Biochemist: The target is a bacterial tetrahydromethanopterin synthesis protein: MIIEVIFSTVGEDGCPNFAPMGVTWGEEELIVRPFRDTHTYRNLIATGCGVANVTDDVLLFAQSALSDPVPPHFAAGQIGSVVLRDVCYWREVVVTEVGGSATRAEILCQVVGQGWRRPFLGFSRAKGAVIEAAILATRLHLHDEGEVEAAFRSYQEIVDKTGGEQEKEAMRYLRDYVRRWAVACAH

The starting nanobody, numbered sequentially along its chain, is: QVQLVESGGGLVQAGDSLRLSCAASGLTFRIYSMGWFRQAPGREREFVASINVVGKTSYGTDSVKGRFAISRDNAKNTMYLQMNSLKPEDTAVYYCAAILAGRSIHNPQYWGQGTQVTVSS

Modelled complex:
Amino acid sequence: MIIEVIFSTVGEDGCPNFAPMGVTWGEEELIVRPFRDTHTYRNLIATGCGVANVTDDVLLFAQSALSDPVPPHFAAGQIGSVVLRDVCYWREVVVTEVGGSATRAEILCQVVGQGWRRPFLGFSRAKGAVIEAAILATRLHLHDEGEVEAAFRSYQEIVDKTGGEQEKEAMRYLRDYVRRWAVACAH
Amino acid sequence: QVQLVESGGGLVQAGDSLRLSCAASGLTFRIYSMGWFRQAPGREREFVASINVVGKTSYGTDSVKGRFAISRDNAKNTMYLQMNSLKPEDTAVYYCAAILAGRSIHNPQYWGQGTQVTVSS
Repeated sequence: MIIEVIFSTVGEDGCPNFAPMGVTWGEEELIVRPFRDTHTYRNLIATGCGVANVTDDVLLFAQSALSDPVPPHFAAGQIGSVVLRDVCYWREVVVTEVGGSATRAEILCQVVGQGWRRPFLGFSRAKGAVIEAAILATRLHLHDEGEVEAAFRSYQEIVDKTGGEQEKEAMRYLRDYVRRWAVACAH
Repeated sequence: QVQLVESGGGLVQAGDSLRLSCAASGLTFRIYSMGWFRQAPGREREFVASINVVGKTSYGTDSVKGRFAISRDNAKNTMYLQMNSLKPEDTAVYYCAAILAGRSIHNPQYWGQGTQVTVSS
């Protein structure tokens, strides 16, 4: 089962990094699959630890997919990494095995700590739509403009029906990004 | 209740080899970075070597690098320091140190009691 998380790592320079990713969620283990040319990969290989943050903050997910925000955070309890301040649940993990292809790693991690701060309330169709929209926004070069427009129209309808202010703000952010990308490509 | 117990020290002659061990208990060994420090009489304690949870090693000086090799065995909760081509200037009390993964070994959370290494001419 793959869970969408914000995965946090800290570089040897002390700089935190927060990246959205799907992680394979085991009972006491995780598998993360970063591309080898990412901060996540470099930090994991250098320090051997990280945090899987389960959050329902889909605005942060969208921002992290398209830029490098450093949201409010605090020190992890067991390892030298950071936990997202606005987190529902988190797992502190230590790298046990590194494999995968030349371009994409497959990193097995052991869970060594966990905690929670607020409930994850359950399924939200609006949050799901934002997650799909954010993923599509990272892949605009792989789709024609009509496909992207149709998908975002469908996601917007779901957000309008079932979303709160955070989901509506996230959709505005993503649609503005797509608009800027389309203008840049037209020139 | 965390204990780091060094062993393998002793009196050796210059040019000899010696292997130190640090047995850890009371902690989940695999999530700790481990290190060796040493202190000669009248001198400040100095960093010798460290090994993190993914096996990445670091050494304090060029003199130590190439002669000493740090390793760990997570199944035995033990860290080692292989010391080759020993010199009289290596004479010191050697300390095991530990800190949680990702933190700086230069500010350890736990220390051992130390083991004496004496290298005679």

Structural biologist: All structures and binding effects here are computed predictions, not laboratory measurements.

Biochemist: The first step is K56R. The binder's Lys56, in CDR2, forms a salt bridge with target Glu12. Does the binder attach better afterwards?

Structural biologist: Yes, it is predicted to attach better, and it becomes the incumbent, the design to build on. Arg56 keeps the salt bridge and also rests against target Ala46. Its longer side chain probably adds contact while preserving the charge pairing.

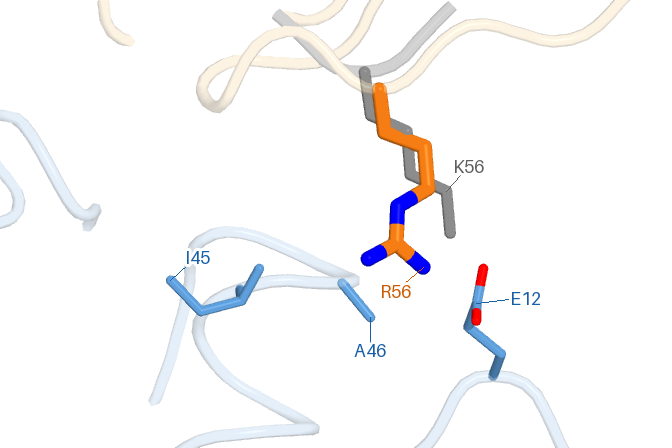
K56R, with the old side chain gray, the new one orange, and target Glu12, Ile45 and Ala46 blue. The close-ups each come from a single predicted structure, whose polar contacts are dashed; the text counts only contacts that most of the models share.

Biochemist: In CDR3, Ala101 touches target Val94 and shares a backbone hydrogen bond with target Gly80. Is A101L tolerated without loss of affinity?

Structural biologist: No, predicted affinity falls sharply. The variant has no reliable placement on the target, perhaps because leucine is too large where the backbones meet.

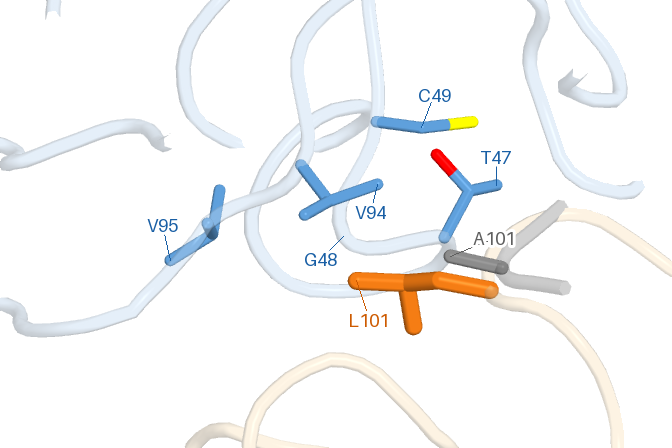
A101L near target Thr47, Gly48 and Val94.

Biochemist: Ile31, in CDR1, lies against target Val94. Imagine the incumbent with only I31T changed. How does its affinity compare?

Structural biologist: Its computed affinity is lower, so the edit is dropped. Thr31 touches both Val94 and Val112 of the target, and these contacts don't explain the loss.

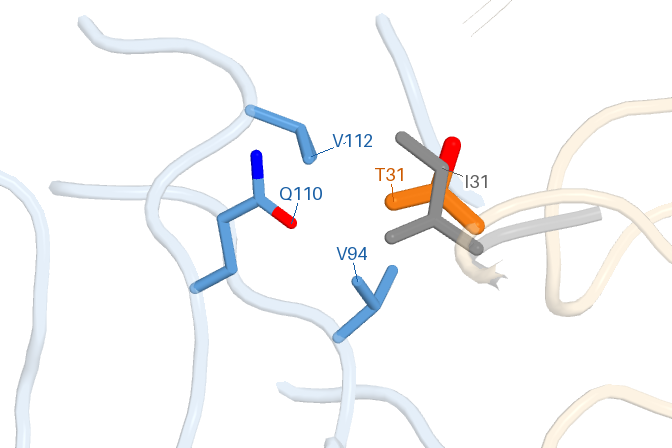
I31T beside target Val94, Gln110 and Val112.

Biochemist: The binder's Arg56 engages target Glu12 and Ala46. Should R56V bind worse than the incumbent?

Structural biologist: Yes, far worse in the prediction. Val56 only grazes target Ile45. Short and uncharged, it cannot form the salt bridge, which likely accounts for much of the loss.

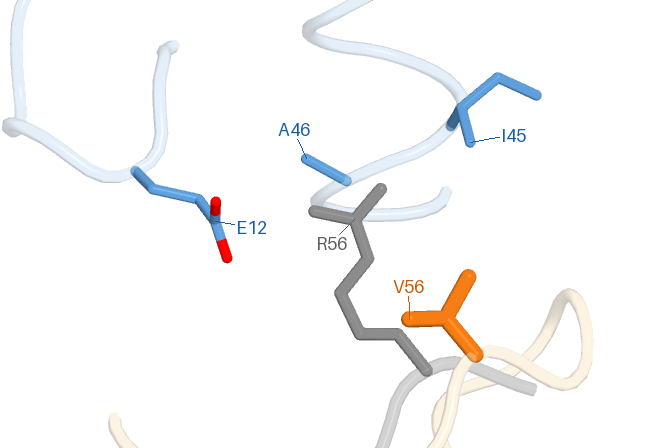
R56V with target Glu12, Ile45 and Ala46.

Biochemist: In CDR1, Arg30 touches target Thr96 and hydrogen-bonds to target Gln110, while Ser33 has no lasting contact. Does R30K/S33D improve attachment?

Structural biologist: Yes, modelled binding improves, and both edits join the incumbent. Lys30 keeps the Thr96 contact but loses the hydrogen bond, and Asp33 has no steady partner on the target. The contacts offer no reason for the gain, and neither edit can be credited alone.

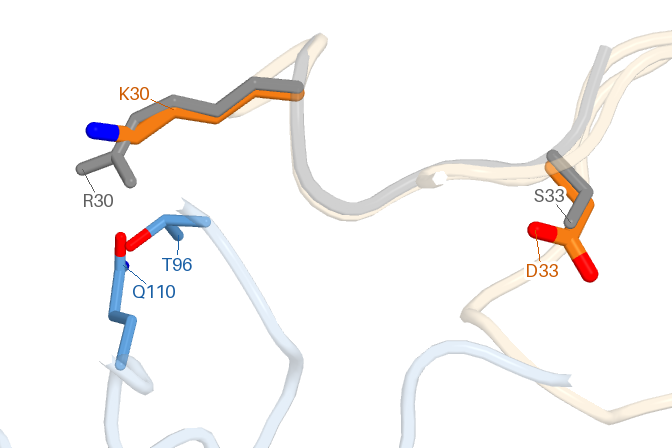
R30K/S33D with target Thr96 and Gln110.

Biochemist: Arg103, in CDR3, leans on target Ile79. Is R103I tolerated?

Structural biologist: No, it loses predicted affinity, although Ile103 still meets Ile79. A polar side chain may suit the backbone groups of this target loop better than a hydrocarbon does.

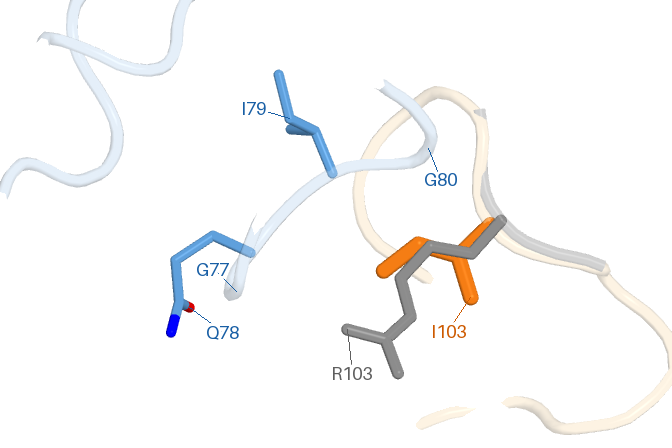
R103I beside the target loop from Gly77 to Gly80.

Biochemist: Val54, in CDR2, sits against target Val95. How would a version differing only by V54D compare?

Structural biologist: Its expected affinity is much lower, and no dependable bound arrangement emerges. Burying a carboxylate in place of a nonpolar group is probably costly, since it must shed water.

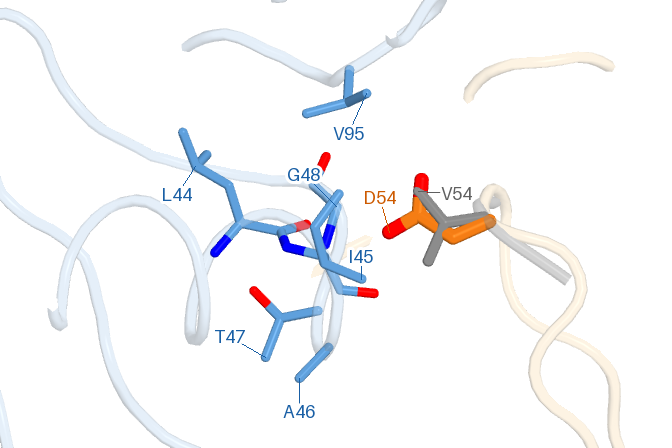
V54D laid onto the incumbent's pose, near target Ile45, Gly48 and Val95.

Biochemist: The binder's Ile31 now contacts target Val94 and Val112. Should I31T bind worse than this incumbent?

Structural biologist: No, it is predicted to bind better, and it is carried forward. Thr31 touches the same valines, while the binder's Arg103 gains hydrogen bonds to the backbone of target Ala76 and Ile79. Only R30K/S33D separates this step from the earlier attempt, so those neighbours may change how threonine lets the binder settle.

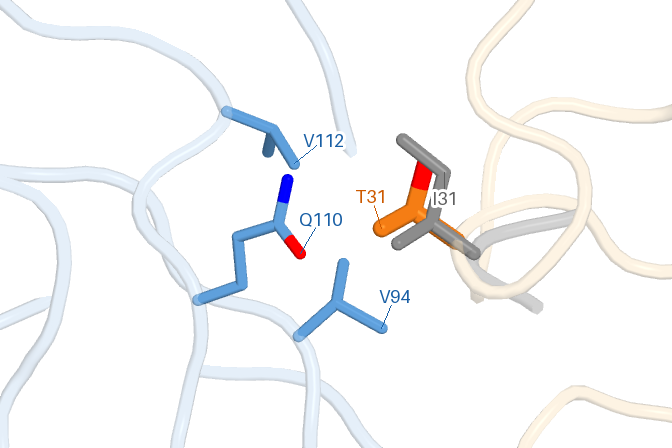
I31T in the R30K/S33D background, with target Val94, Gln110 and Val112.

Biochemist: The binder's Arg103 now hydrogen-bonds to the backbone of target Ala76, Gly77 and Ile79, and lies against Ile79 and Gly80. Does R103S attach better?

Structural biologist: No, modelled binding is about as before, so arginine stays. Ser103 hydrogen-bonds to the backbone of target Gly80, which may offset the lost contacts.

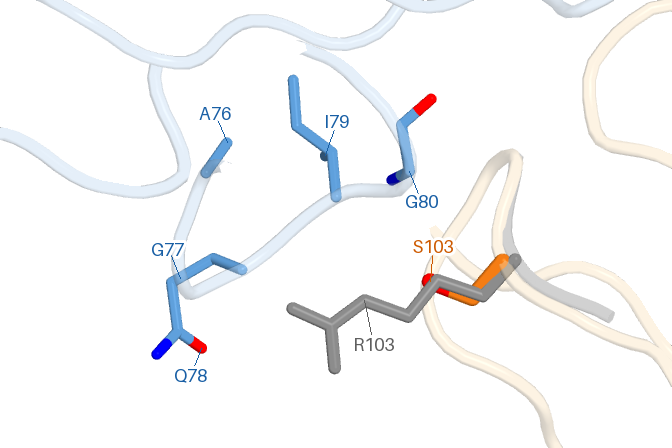
R103S along the target loop from Ala76 to Gly80.

Biochemist: The binder's Val54 contacts target Gly48 and Val95. Does affinity survive V54A?

Structural biologist: No, the computed loss is large. Ala54 merely brushes target Ile45 and Gly48, and the binder's Arg103 loses its hydrogen bond to target Ile79. This spot seems to need nonpolar bulk that a methyl group cannot supply.

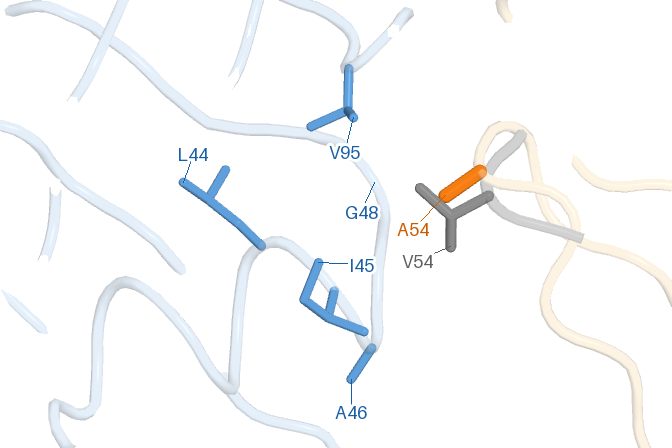
V54A near target Ile45, Gly48 and Val95.

Biochemist: Asn52, in CDR2, hydrogen-bonds to the backbone of target Ala46. Suppose the only edit is N52I. Where does affinity stand?

Structural biologist: Far below the incumbent's, by prediction. Ile52 touches target Thr47, but its side chain cannot hydrogen-bond, probably leaving the target backbone short of a partner.

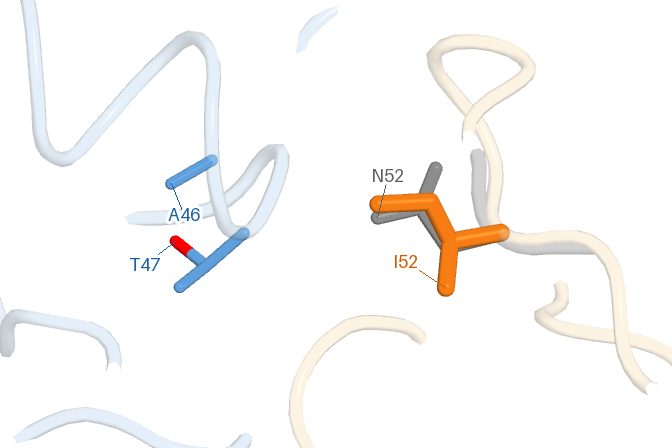
N52I beside target Ala46 and Thr47.

Biochemist: Back at the binder's Ala101, which meets target Gly80 and Val94, should A101S bind worse?

Structural biologist: Yes, it is expected to bind far worse. Ser101 keeps those contacts and adds hydrogen bonds to the backbone of target Thr47 and Gly48, and the binder's Thr31 reaches target Gln110. However, the binder's Arg103 loses its bonds to target Ala76 and Ile79. Accommodating the hydroxyl may shift CDR3 at a cost the new bonds cannot repay.

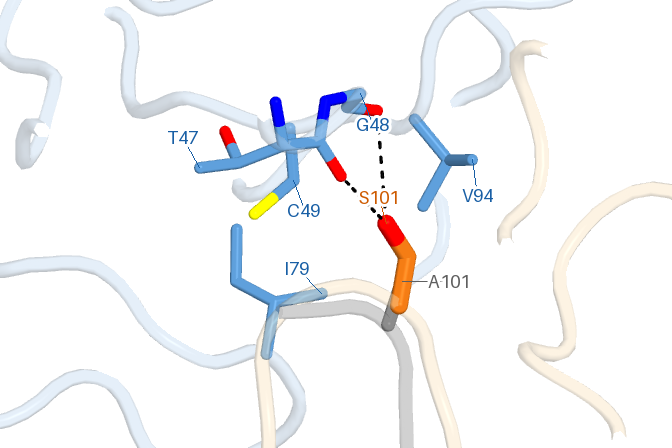
A101S among target Thr47, Gly48, Ile79 and Val94.

Biochemist: Does A101T, replacing that same alanine beside target Gly80 and Val94, attach better than the incumbent?

Structural biologist: No, predicted attachment is much weaker, and the binder's placement is uncertain. Leucine, serine and threonine differ in polarity but are all larger than alanine, which suggests that space is the constraint.

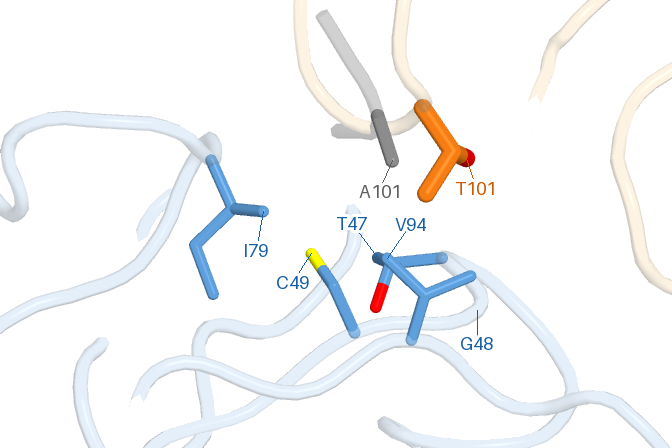
A101T among target Thr47, Gly48, Ile79 and Val94.

Biochemist: The binder's Thr28, in CDR1, skims target Gln110, and its Asn52 bonds to target Ala46. Is T28H/N52G tolerated?

Structural biologist: No, computed affinity drops steeply. His28 still just skims Gln110, Gly52 makes no stable contact, and the binder's Arg103 loses its hydrogen bond to target Ile79. Losing asparagine is a plausible cause, given N52I, but this step does not separate the edits.

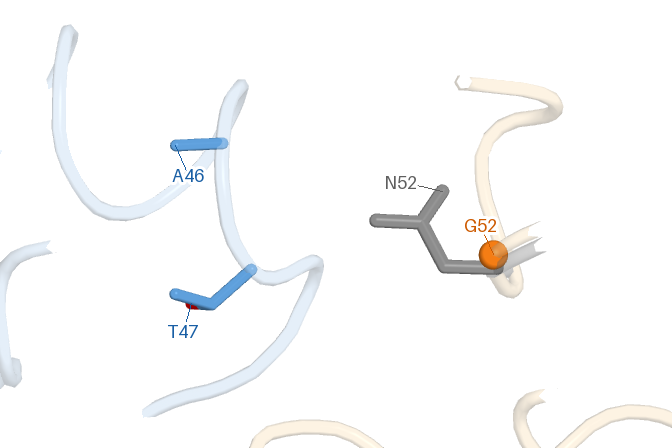
N52G beside target Ala46 and Thr47.

Biochemist: Leu100, in CDR3, rests on target Gln78. Picture the incumbent with just L100F. How does it compare?

Structural biologist: Predicted affinity is roughly unchanged, so leucine stays. Phe100 rests on the same glutamine, and the ring apparently adds little.

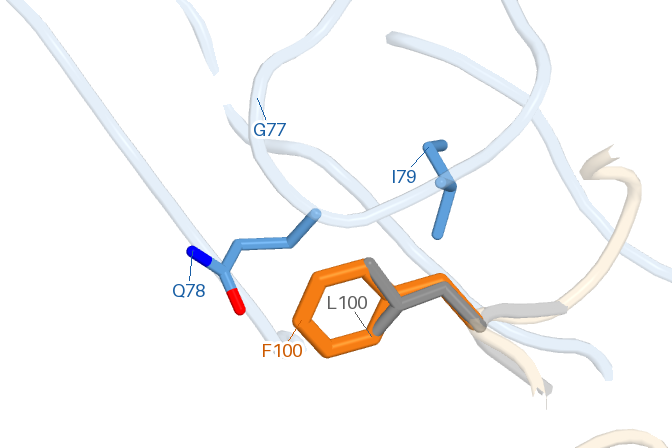
L100F with target Gly77, Gln78 and Ile79.

Biochemist: R56Y/L100W replaces the binder's arginine at target Glu12 and Ala46, and its leucine at target Gln78. Should it bind worse?

Structural biologist: Yes, modelled binding is worse. Tyr56 keeps the Ala46 contact without the salt bridge, Trp100 still meets Gln78, and the binder's Thr31 picks up target Gln110. The missing charge may be responsible, as with R56V, though tryptophan could contribute.

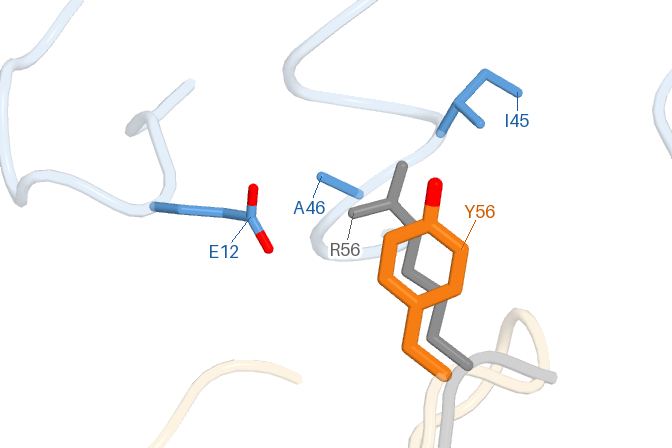
R56Y with target Glu12, Ile45 and Ala46.

Biochemist: Which design comes out best overall?

Structural biologist: The one carrying R30K/I31T/S33D/K56R. It is predicted to bind far better than the start, with a confidently modelled interface: QVQLVESGGGLVQAGDSLRLSCAASGLTFKTYDMGWFRQAPGREREFVASINVVGRTSYGTDSVKGRFAISRDNAKNTMYLQMNSLKPEDTAVYYCAAILAGRSIHNPQYWGQGTQVTVSS

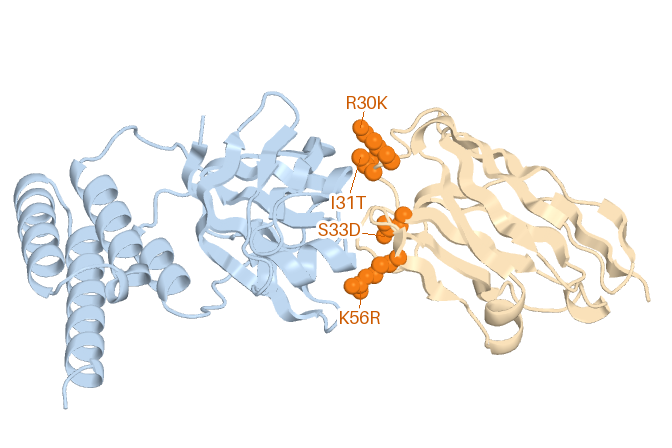
The final complex, with the target pale blue, the binder pale orange, and side chains that differ from the start as orange spheres.

Biochemist: What does this target want from a binder?

Structural biologist: In CDR2, the predictions favor Asn52 for bonding to the backbone of target Ala46, nonpolar Val54 against target Gly48 and Val95, and a long, positive Arg56 for target Glu12. The binder's Val53 also touches target Gly48 and Val94, but no step tests it.

In CDR3, they favor a small Ala101 beside target Gly80 and Val94. Position 103 takes arginine or serine, both able to hydrogen-bond to the target loop, and position 100 takes leucine or phenylalanine. In CDR1, Lys30 meets target Thr96, and Thr31 against target Val94 and Val112 is favored only once R30K/S33D is present.

They argue against enlarging the binder's Ala101, shrinking Val54 or making it acidic, replacing Asn52, removing the charge at 56, or putting isoleucine at 103.